Researcher: The target is the preprotein translocase subunit SecA from Burkholderia, possibly just one domain of it. The site is mostly helical and includes the loop at the start of the chain.

The target sequence is: MLSPHEFSMLLRVARAPDSVDPSNPAFAVLVEKRLVDDTQVRMNAVAARPALTPIGQMLLARFDEAA

The starting antibody Fv, numbered sequentially along each chain, is: VH: EVQLVESGGGLVQPGGSLRLSCAASGFTFSRYWMNWVRQAPGKGLEWVGEIFKITDSVTTHYAESVKGRFTISRDDSKNSLYLQMNSLKTEDTAVYYCARLKISRTSDDKVSFSFDPWGQGTTVTVSS VL: DIVMTQTPLSLSVTPGQPASISCKSSQSLDHPDAATSLNWVLQKPGQSPQRLIYEVSNRASGVPDRFSGSGSGTDFTLKISRVEAEDVGVYYCMQHYEEPTFGQGTKLEIK

Predicted structure:
Amino acid sequence: MLSPHEFSMLLRVARAPDSVDPSNPAFAVLVEKRLVDDTQVRMNAVAARPALTPIGQMLLARFDEAA
Amino acid sequence: EVQLVESGGGLVQPGGSLRLSCAASGFTFSRYWMNWVRQAPGKGLEWVGEIFKITDSVTTHYAESVKGRFTISRDDSKNSLYLQMNSLKTEDTAVYYCARLKISRTSDDKVSFSFDPWGQGTTVTVSS
Amino acid sequence: DIVMTQTPLSLSVTPGQPASISCKSSQSLDHPDAATSLNWVLQKPGQSPQRLIYEVSNRASGVPDRFSGSGSGTDFTLKISRVEAEDVGVYYCMQHYEEPTFGQGTKLEIK
């Protein structure tokens, strides 16, 4: 189940990836569901940042309608 | 106007099966997570389960009381949500509502979840 | 599961008088990464449920400003400043912090 915490983390990855705490459980759920790519973060690469996968981008785009 | 209309309710014996439908109109159905909620006679509301679909992947979750017996599915080409109920018990007697998940955002990238709209309901009676 | 407890379960109010309904959750509904998914749902006699208040305090479209929601953590309140005859029904609080659960409902009647 994607809760408000996981969905909010999806938005944070999209808009402010440098602010993401990779130890946050919501981030792990997004990686598990393949909505976020954590490859650079796991490898401790220089300038490592999490990113949305193409599937994560499509999910977010579906919910860009006004409330 | 955004609308949800359930159908398929009726009288069924314990151990029987029944399939409910929810017809959606007035919004892009494929973009929304959908839910089933039920209300036993004279009782409160109880969440039954959820479904959404990303590309070819379907995600469902169920309340423990129905897990293994109920299956939620959707057909986005028909703007329709379904609830297949098997191994029905008398405690499954209720009015069944479909509900659309509404995701609301704040300016600081936080969201909240609510249900809007709700359907009109369809009645399931499980009785010998 | 998060248990939602409403008080009172029944409320009889003279028209024009205020009403207040309490909702308490078995754990905090606040999360640093999300907005608070505490909602109020109204079921008028013979009707399906309808969204009344979402995210603690936001009125759904068409809901009069005499309805207000407040609270945080585990304690939430719905207030009606001046009850009208059309307000009769059962009011449910509902959380969607995780798997959704509902309070028992508060039946509002006109005295």
């Amino acid at each position: 189940m994607l809760s408000p915490h996981e969905f909010s983390m999806l938005l944070r990855v999209a808009r402010a990836p440098d602010s993401v705490d990779p130890s946050n459980p919501a981030f792990a759920v997004l990686v598990e569901k393949r909505l976020v790519d954590d490859t650079q973060v796991r490898m401790n690469a220089v300038a490592a940042r999490p990113a949305l996968t193409p599937i994560g981008q499509m999910l977010l785009a579906r919910f860009d309608e006004a409330a | 106007e955004v609308q949800l209309v359930e159908s398929g309710g009726g009288l069924v014996q314990p151990g029987g099966s029944l399939r409910l439908s929810c017809a959606a109109s007035g919004f892009t159905f494929s973009r929304y997570w959908m839910n089933w909620v039920r209300q036993a006679p004279g009782k409160g509301l109880e969440w039954v389960g959820e479904i959404f679909k990303i590309t070819d992947s379907v995600t469902t979750h169920y309340a423990e009381s129905v897990k293994g017996r109920f299956t939620i599915s959707r057909d986005d080409s028909k703007n329709s949500l379904y609830l297949q109920m098997n191994s029905l018990k008398t405690e499954d007697t209720a009015v069944y509502y479909c509900a659309r998940l509404k995701i609301s955002r704040t300016s600081d990238d936080k969201v909240s979840f609510s249900f809007d709209p709700w359907g009109q309901g369809t009645t399931v009676t499980v009785s010998s | 599961d998060i248990v939602m407890t409403q008080t009172p379960l029944s409320l009889s109010v003279t028209p024009g008088q205020p009403a207040s309904i309490s909702c308490k959750s078995s754990q905090s509904l606040d999360h640093p990464d999300a907005a608070t998914s505490l909602n109020w749902v109204l079921q008028k006699p013979g009707q399906s449920p309808q969204r009344l208040i979402y995210e603690v305090s936001n009125r759904a479209s068409g809901v009069p400003d005499r309805f207000s929601g407040s609270g945080s953590g585990t304690d939430f309140t719905l207030k009606i400043s001046r009850v009208e005859a059309e307000d009769v029904g059962v009011y449910y609080c509902m959380q969607h912090y995780e798997e959704p659960t509902f309070g028992q409902g508060t039946k509002l009647e006109i005295k």

Modeller: The structures here are computed, and each substitution's effect is inferred from a predicted interface rather than measured. Antibody residues are marked heavy or light, and each mutant is built on and compared with the working design, the best so far.

Researcher: Take I to L at heavy position 103, R to S at heavy 105, H to Q at light 31 and D to Y at light 33. Together, do they reduce affinity?

Modeller: Yes, predicted affinity falls sharply, so the starting design stays. Originally, heavy I103 and R105 cover target F7, F63 and L11, light H31 meets target H5, and light D33 hydrogen-bonds to target S8 and N24. The mutant cannot be placed reliably, and no single substitution can be blamed.

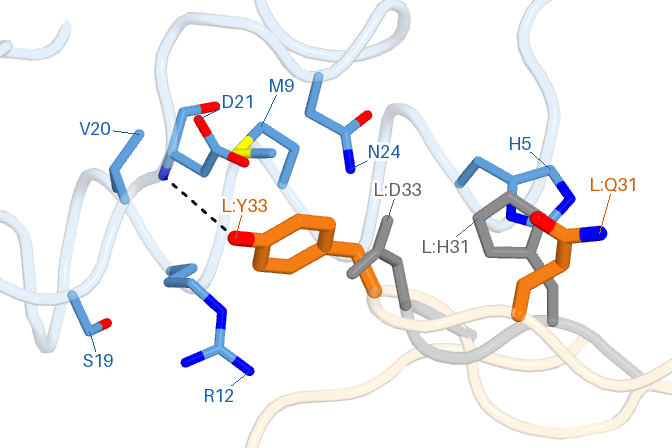
D to Y at light position 33 and H to Q at light 31 are shown near target H5, R12 and N24, with old side chains gray, new ones orange and target residues blue. Throughout, dashed lines are the polar contacts of just the one model drawn; some don't hold up in repeat predictions, and the text doesn't count them.

Researcher: Is A to S at light position 34 bad news for binding?

Modeller: No, predicted binding rises, and this becomes the working design. In CDR-L1, alanine rests against target P4. Serine keeps that contact and adds a hydrogen bond to target H5, while heavy Y32 gains contact with target A66. The small hydroxyl probably helps by giving the histidine a partner without crowding it.

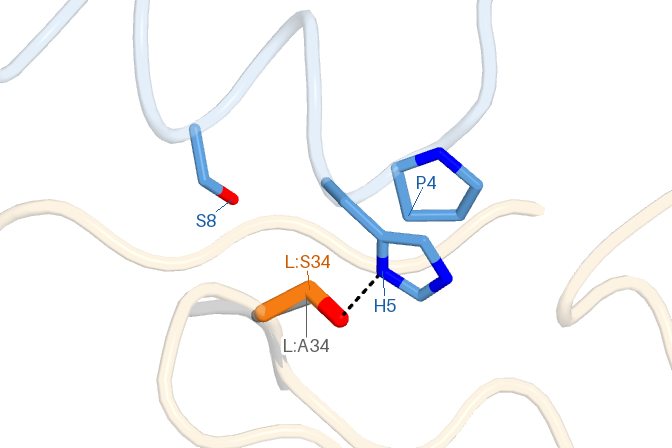
A to S at light position 34 is shown with target P4, H5 and S8.

Researcher: Suppose F to E at heavy position 113 were introduced. What would happen?

Modeller: Binding would probably weaken greatly, so phenylalanine stays. Its ring, in CDR-H3, lies against target S3, P4 and F7, whereas the mutant has no dependable bound arrangement. Burying a charge against this largely nonpolar patch is likely to be costly.

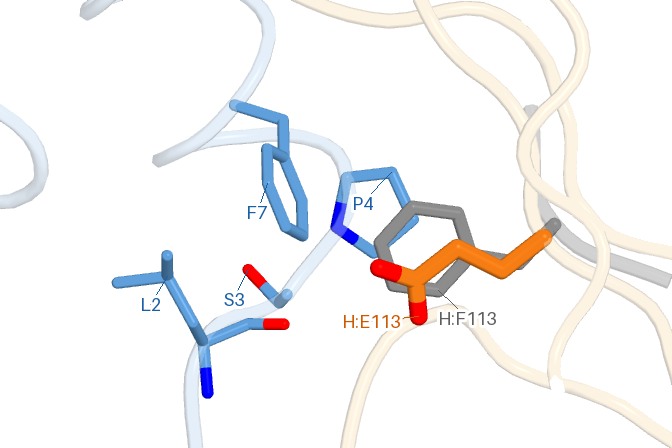
F to E at heavy position 113 is shown with target S3, P4 and F7.

Researcher: What is the expected effect of D to Y at light position 33 alone?

Modeller: It is expected to diminish binding and is dropped. Tyrosine keeps the backbone hydrogen bond to target S8 and touches target M9, R12 and N24, but loses aspartate's salt bridge to R12 and hydrogen bond to N24. A bulky ring may fit this partly polar spot too poorly to repay those losses.

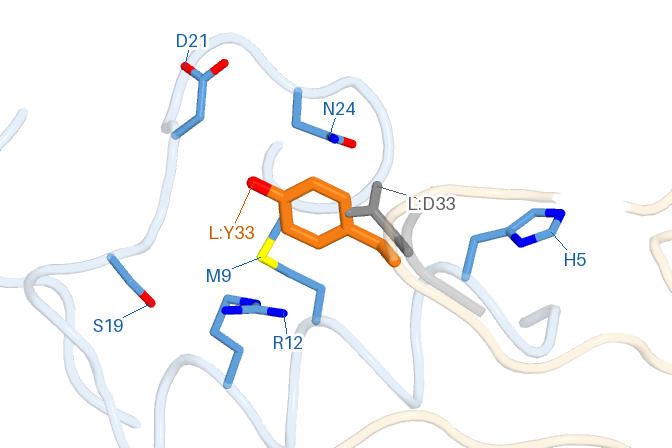
D to Y at light position 33 is shown with target M9, R12 and N24.

Researcher: Does S to G at light position 34 do anything to binding?

Modeller: Yes, it greatly weakens predicted binding, so serine stays. Glycine has no side chain to offer target P4 and H5, and it may loosen the loop. That is an inference, since the mutant's placement is uncertain.

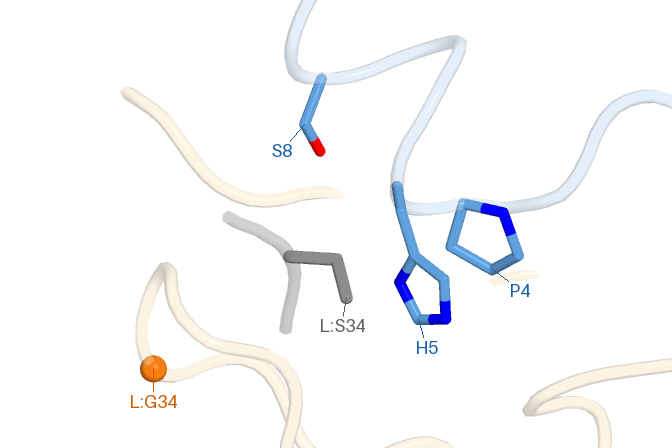
S to G at light position 34 is laid onto the earlier design's pose, beside target P4, H5 and S8.

Researcher: After F to E at heavy position 52, does binding go down?

Modeller: No, predicted binding goes up, and the substitution joins the working design. This CDR-H2 phenylalanine only grazes target L2. Glutamate hydrogen-bonds to the L2 backbone and lies against target M1, suggesting that an acceptor suits this loop. Elsewhere, heavy I54 trades target I55 for L35, and light E99 leaves target M1.

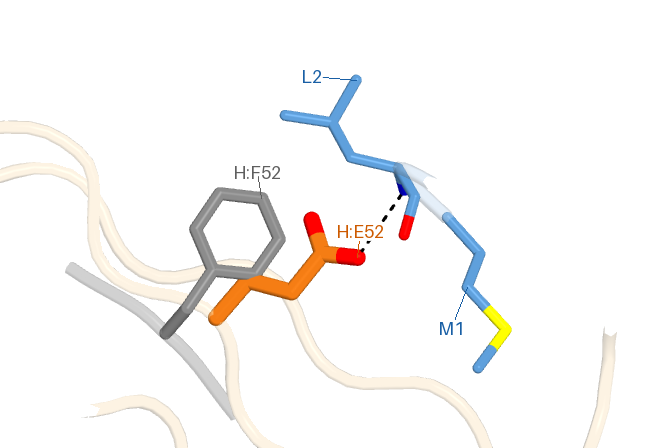
F to E at heavy position 52 is shown with target M1 and L2.

Researcher: Does T to P at heavy position 55 reduce affinity?

Modeller: No, predicted affinity is about the same, and threonine stays. Both residues sit against target I55 and M58, so the hydroxyl seems dispensable. Contacts shift elsewhere, including a new one between heavy D56 and target I55, without clear benefit.

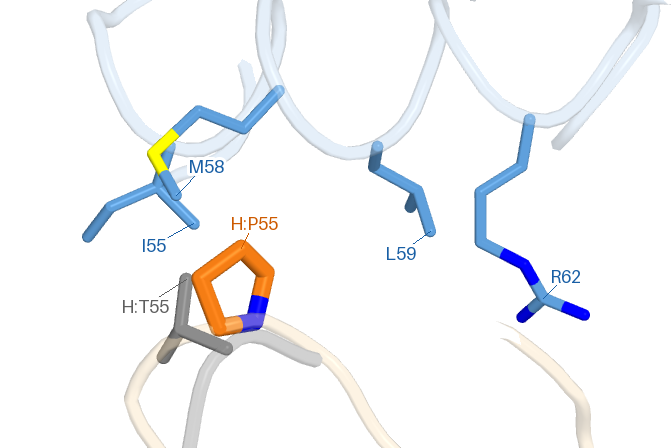
T to P at heavy position 55 is shown with target I55 and M58.

Researcher: Is it bad news to combine V to I at heavy position 111, F to L at heavy 113, H to N at light 31 and S to G at light 34?

Modeller: Yes, modelled binding suffers badly, and none is kept. Heavy L113 retains phenylalanine's partners and light N31 hydrogen-bonds to target H5, but heavy I111 leaves target P4 for L11 and F63, and light G34 loses target P4 and H5. CDR-H3 gains backbone bonds to target D64 while heavy D109 leaves target R15. The interface appears to shift, though the cause is not isolated.

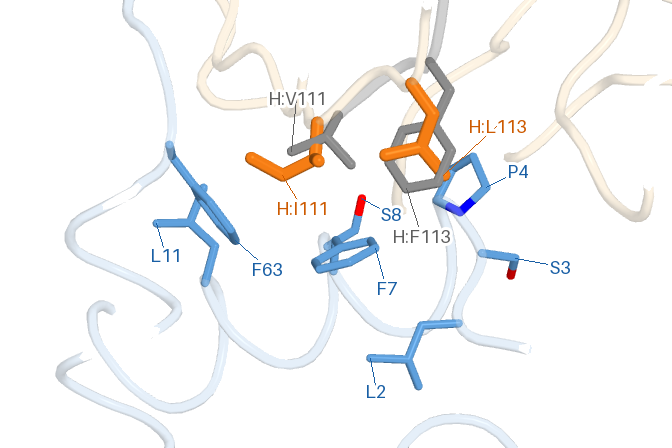
V to I at heavy position 111 and F to L at heavy 113 are shown with target P4, F7, L11 and F63.

Researcher: Suppose R to N at heavy position 31 were introduced. What then?

Modeller: Little change is predicted, so arginine stays. Either side chain in this CDR-H1 position leans on target R62, so that contact apparently needs neither arginine's length nor its charge.

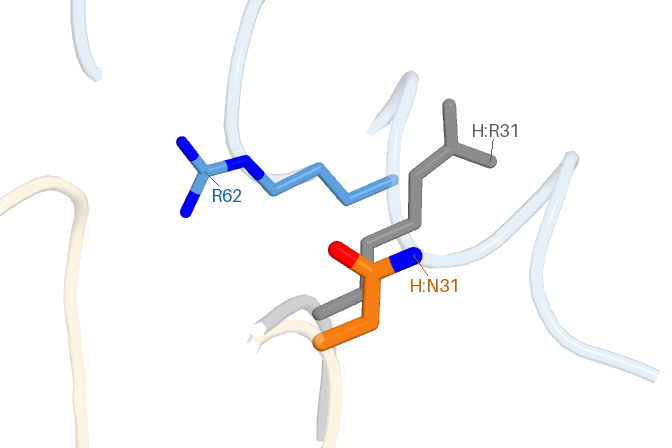
R to N at heavy position 31 is shown with target R62.

Researcher: What is the expected effect of I to W at heavy position 54?

Modeller: It is expected to diminish binding, so isoleucine stays. Isoleucine touches target L35, while tryptophan also reaches target L2, K33 and L59. Those added contacts do not explain the decline, though the large ring may be awkward to accommodate.

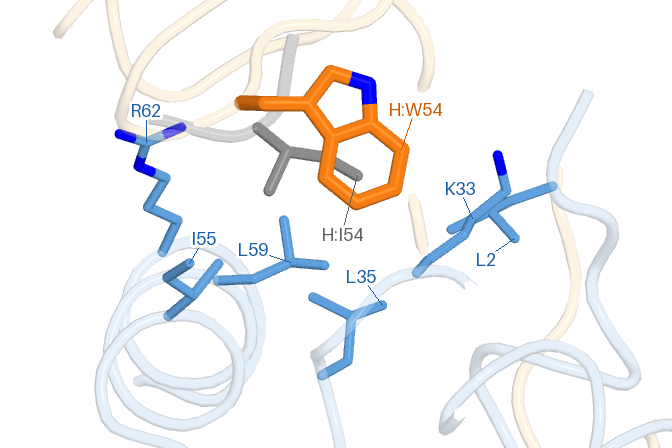
I to W at heavy position 54 is shown with target L2, K33, L35 and L59.

Researcher: In the heavy chain, does combining S to K at position 30, R to Y at 31, R to Y at 105 and F to Y at 113 do anything?

Modeller: Not really: it is predicted to be neutral and is not kept. Heavy K30 finds no lasting partner, and heavy Y31 still meets target R62. Heavy Y113 keeps the ring contacts and adds hydrogen bonds to the backbone of target L2 and S3. Heavy Y105 touches target E65 but gives up L11, F63 and a salt bridge to D64. Gains and losses may cancel.

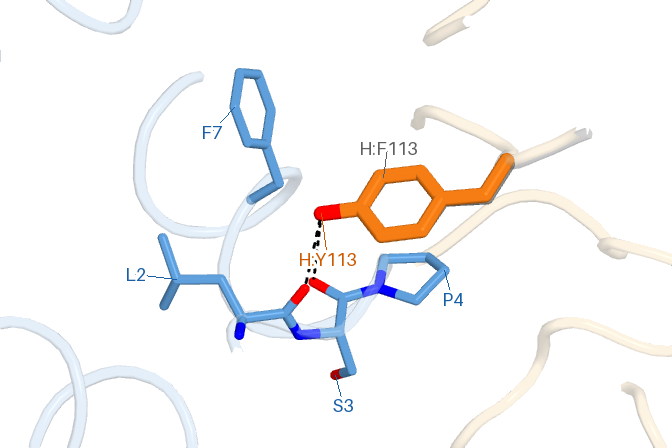
F to Y at heavy position 113 is shown with target L2, S3, P4 and F7.

Researcher: After T to V at heavy position 55, D to L at heavy 109, H to Y at light 31 and Y to R at light 97, does binding go down?

Modeller: No, predicted binding stays about level, and the working design stands. Heavy L109 touches target R12 and R15 without the former salt bridge to R15. Light R97 and S34 lose target H5, although light Y31 keeps it. Heavy V55 adds a backbone hydrogen bond to target R62. The contacts do not fully explain why the losses are tolerated.

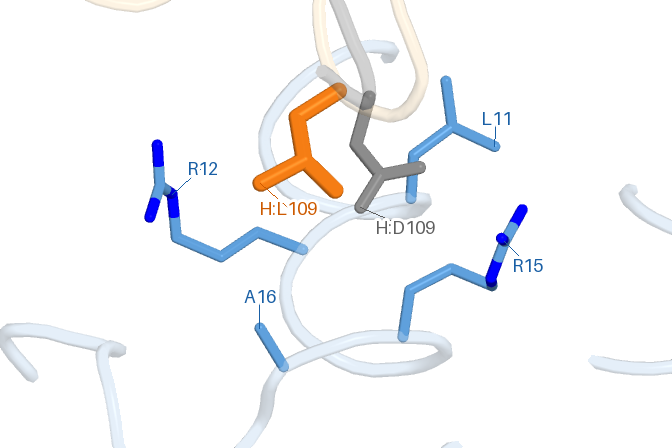
D to L at heavy position 109 is shown with target L11, R12 and R15.

Researcher: Does V to W at heavy position 111 reduce affinity?

Modeller: Yes, predicted affinity drops steeply, so valine stays. Valine nestles among target P4, F7 and S8. Tryptophan keeps F7 and the backbone bond to S8, but leaves P4 and stretches to target L11, L60, F63 and D64. Heavy D109 also loses its packing against target R15, suggesting that the bulk displaces CDR-H3.

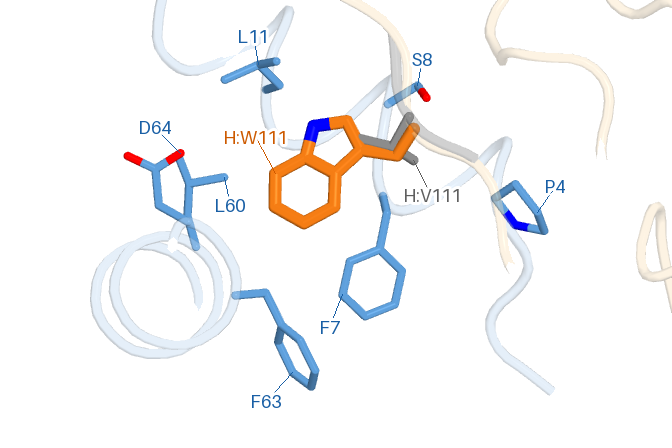
V to W at heavy position 111 is shown with target P4, F7, L11 and F63.

Researcher: Are R to N at heavy position 31, W to F at heavy 33, R to I at heavy 105 and D to L at light 33 bad news together?

Modeller: No, predicted binding rises, and all four enter the working design. Heavy N31 and K53 gain backbone hydrogen bonds to target R62. Heavy F33 keeps target L2 and exchanges F63 for F7. Heavy I105 still covers target L11 and F63, losing arginine's bonds to target L60 and D64 but also its like charge near target R15. Light L33 trades a hydrogen bond to target N24 for contact with M9. Nonpolar packing and less repulsion may help, but the credit belongs to the set.

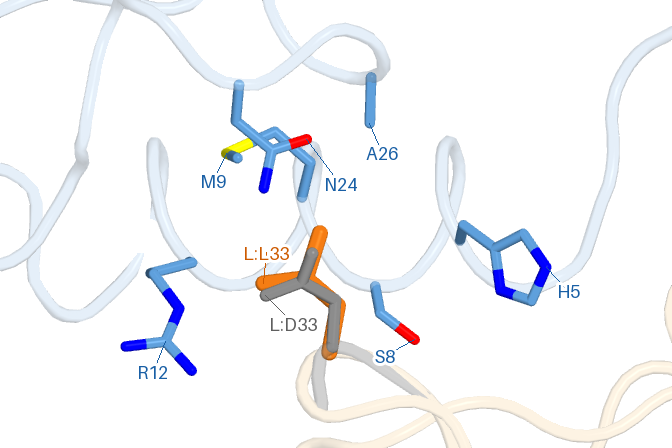
D to L at light position 33 is shown with target S8, M9 and N24.

Researcher: Suppose Y to D at light position 97 were introduced. How would binding respond?

Modeller: Hardly any change is predicted, and tyrosine stays. In CDR-L3, it rests against target H5 and makes a backbone hydrogen bond to it. Aspartate also hydrogen-bonds to H5, which may make up for the missing ring.

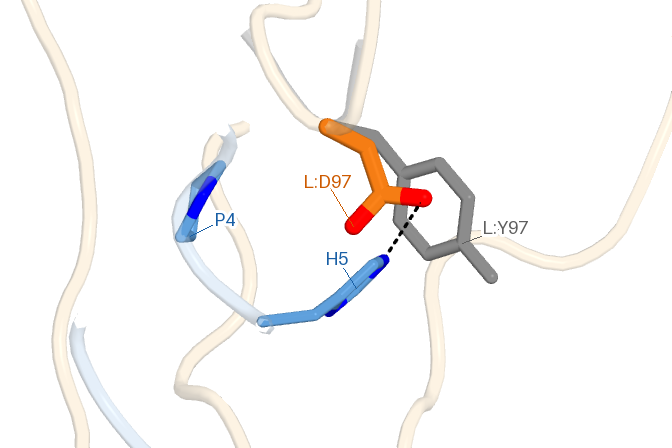
Y to D at light position 97 is shown with target P4 and H5.

Researcher: What is the expected effect of L to I at light position 33?

Modeller: Essentially none is expected, so leucine stays. Both keep the backbone bond to target S8 and touch target M9. Isoleucine also lies against target S8 and R12, but either branching pattern seems adequate.

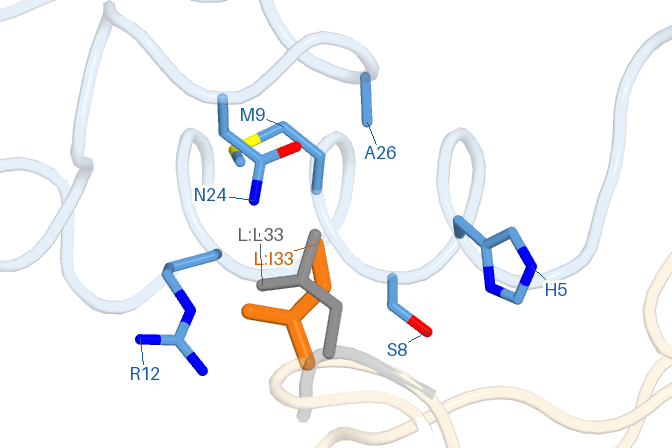
L to I at light position 33 is shown with target S8, M9 and R12.

Researcher: Does V to S at heavy position 111 do anything to binding?

Modeller: Yes, it weakens predicted binding, and valine stays. Serine still touches target F7, but replaces valine's packing against target P4 and S8 with hydrogen bonds. Among other shifts, heavy F33 loses target F7 and heavy I105 loses target F63. Polar bonds seem a poor exchange for valine's nonpolar fit.

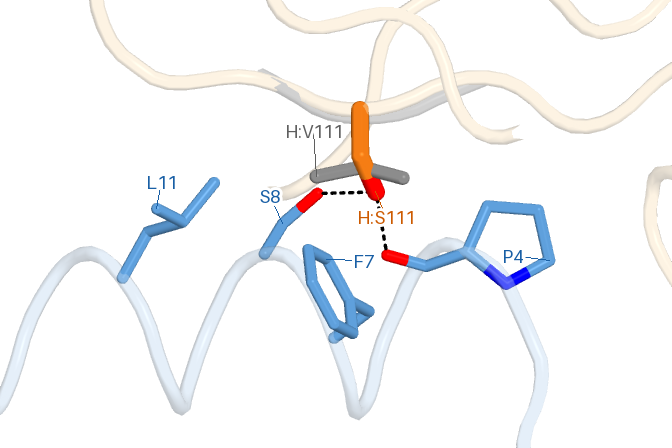
V to S at heavy position 111 is shown with target P4, F7 and S8.

Researcher: Which design is best overall?

Modeller: The working design carrying heavy N31, F33, E52 and I105 with light L33 and S34. It is predicted to bind far better than the start, with moderate confidence in its interface.

Its sequence is: VH: EVQLVESGGGLVQPGGSLRLSCAASGFTFSNYFMNWVRQAPGKGLEWVGEIEKITDSVTTHYAESVKGRFTISRDDSKNSLYLQMNSLKTEDTAVYYCARLKISITSDDKVSFSFDPWGQGTTVTVSS VL: DIVMTQTPLSLSVTPGQPASISCKSSQSLDHPLSATSLNWVLQKPGQSPQRLIYEVSNRASGVPDRFSGSGSGTDFTLKISRVEAEDVGVYYCMQHYEEPTFGQGTKLEIK

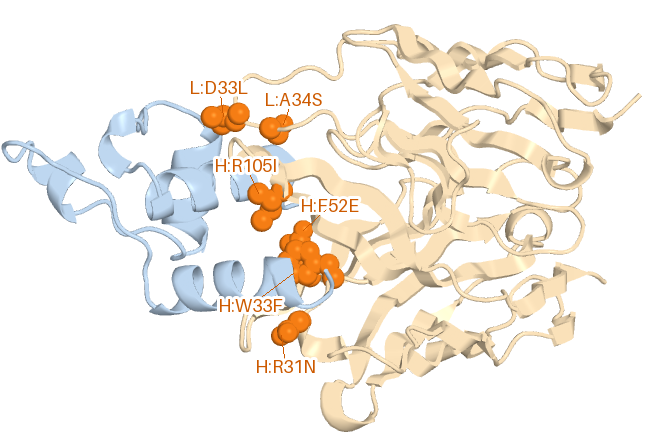
The final complex shows the target in pale blue and the binder in pale orange, with side chains that differ from the start as orange spheres.

Researcher: What does this target want from a binder?

Modeller: The predictions favor a nonpolar core over target P4, F7, L11 and F63, with compact valine at heavy 111 and an aromatic ring at heavy 113. Heavy I103, I105 and F33 complete that core, though the last two are supported only as part of a set, as is an aliphatic residue at light 33. Around it, they favor well-placed hydrogen bonds, from serine at light 34 to target H5 and from glutamate at heavy 52 to the target L2 backbone. Heavy 31, heavy 55 and light 97 appear more tolerant.

They argue against glutamate at heavy 113, tryptophan or serine at heavy 111, glycine at light 34, and large rings at heavy 54 or light 33. Those rings touch more of the target yet lower predicted binding, so fit seems to matter more than reach.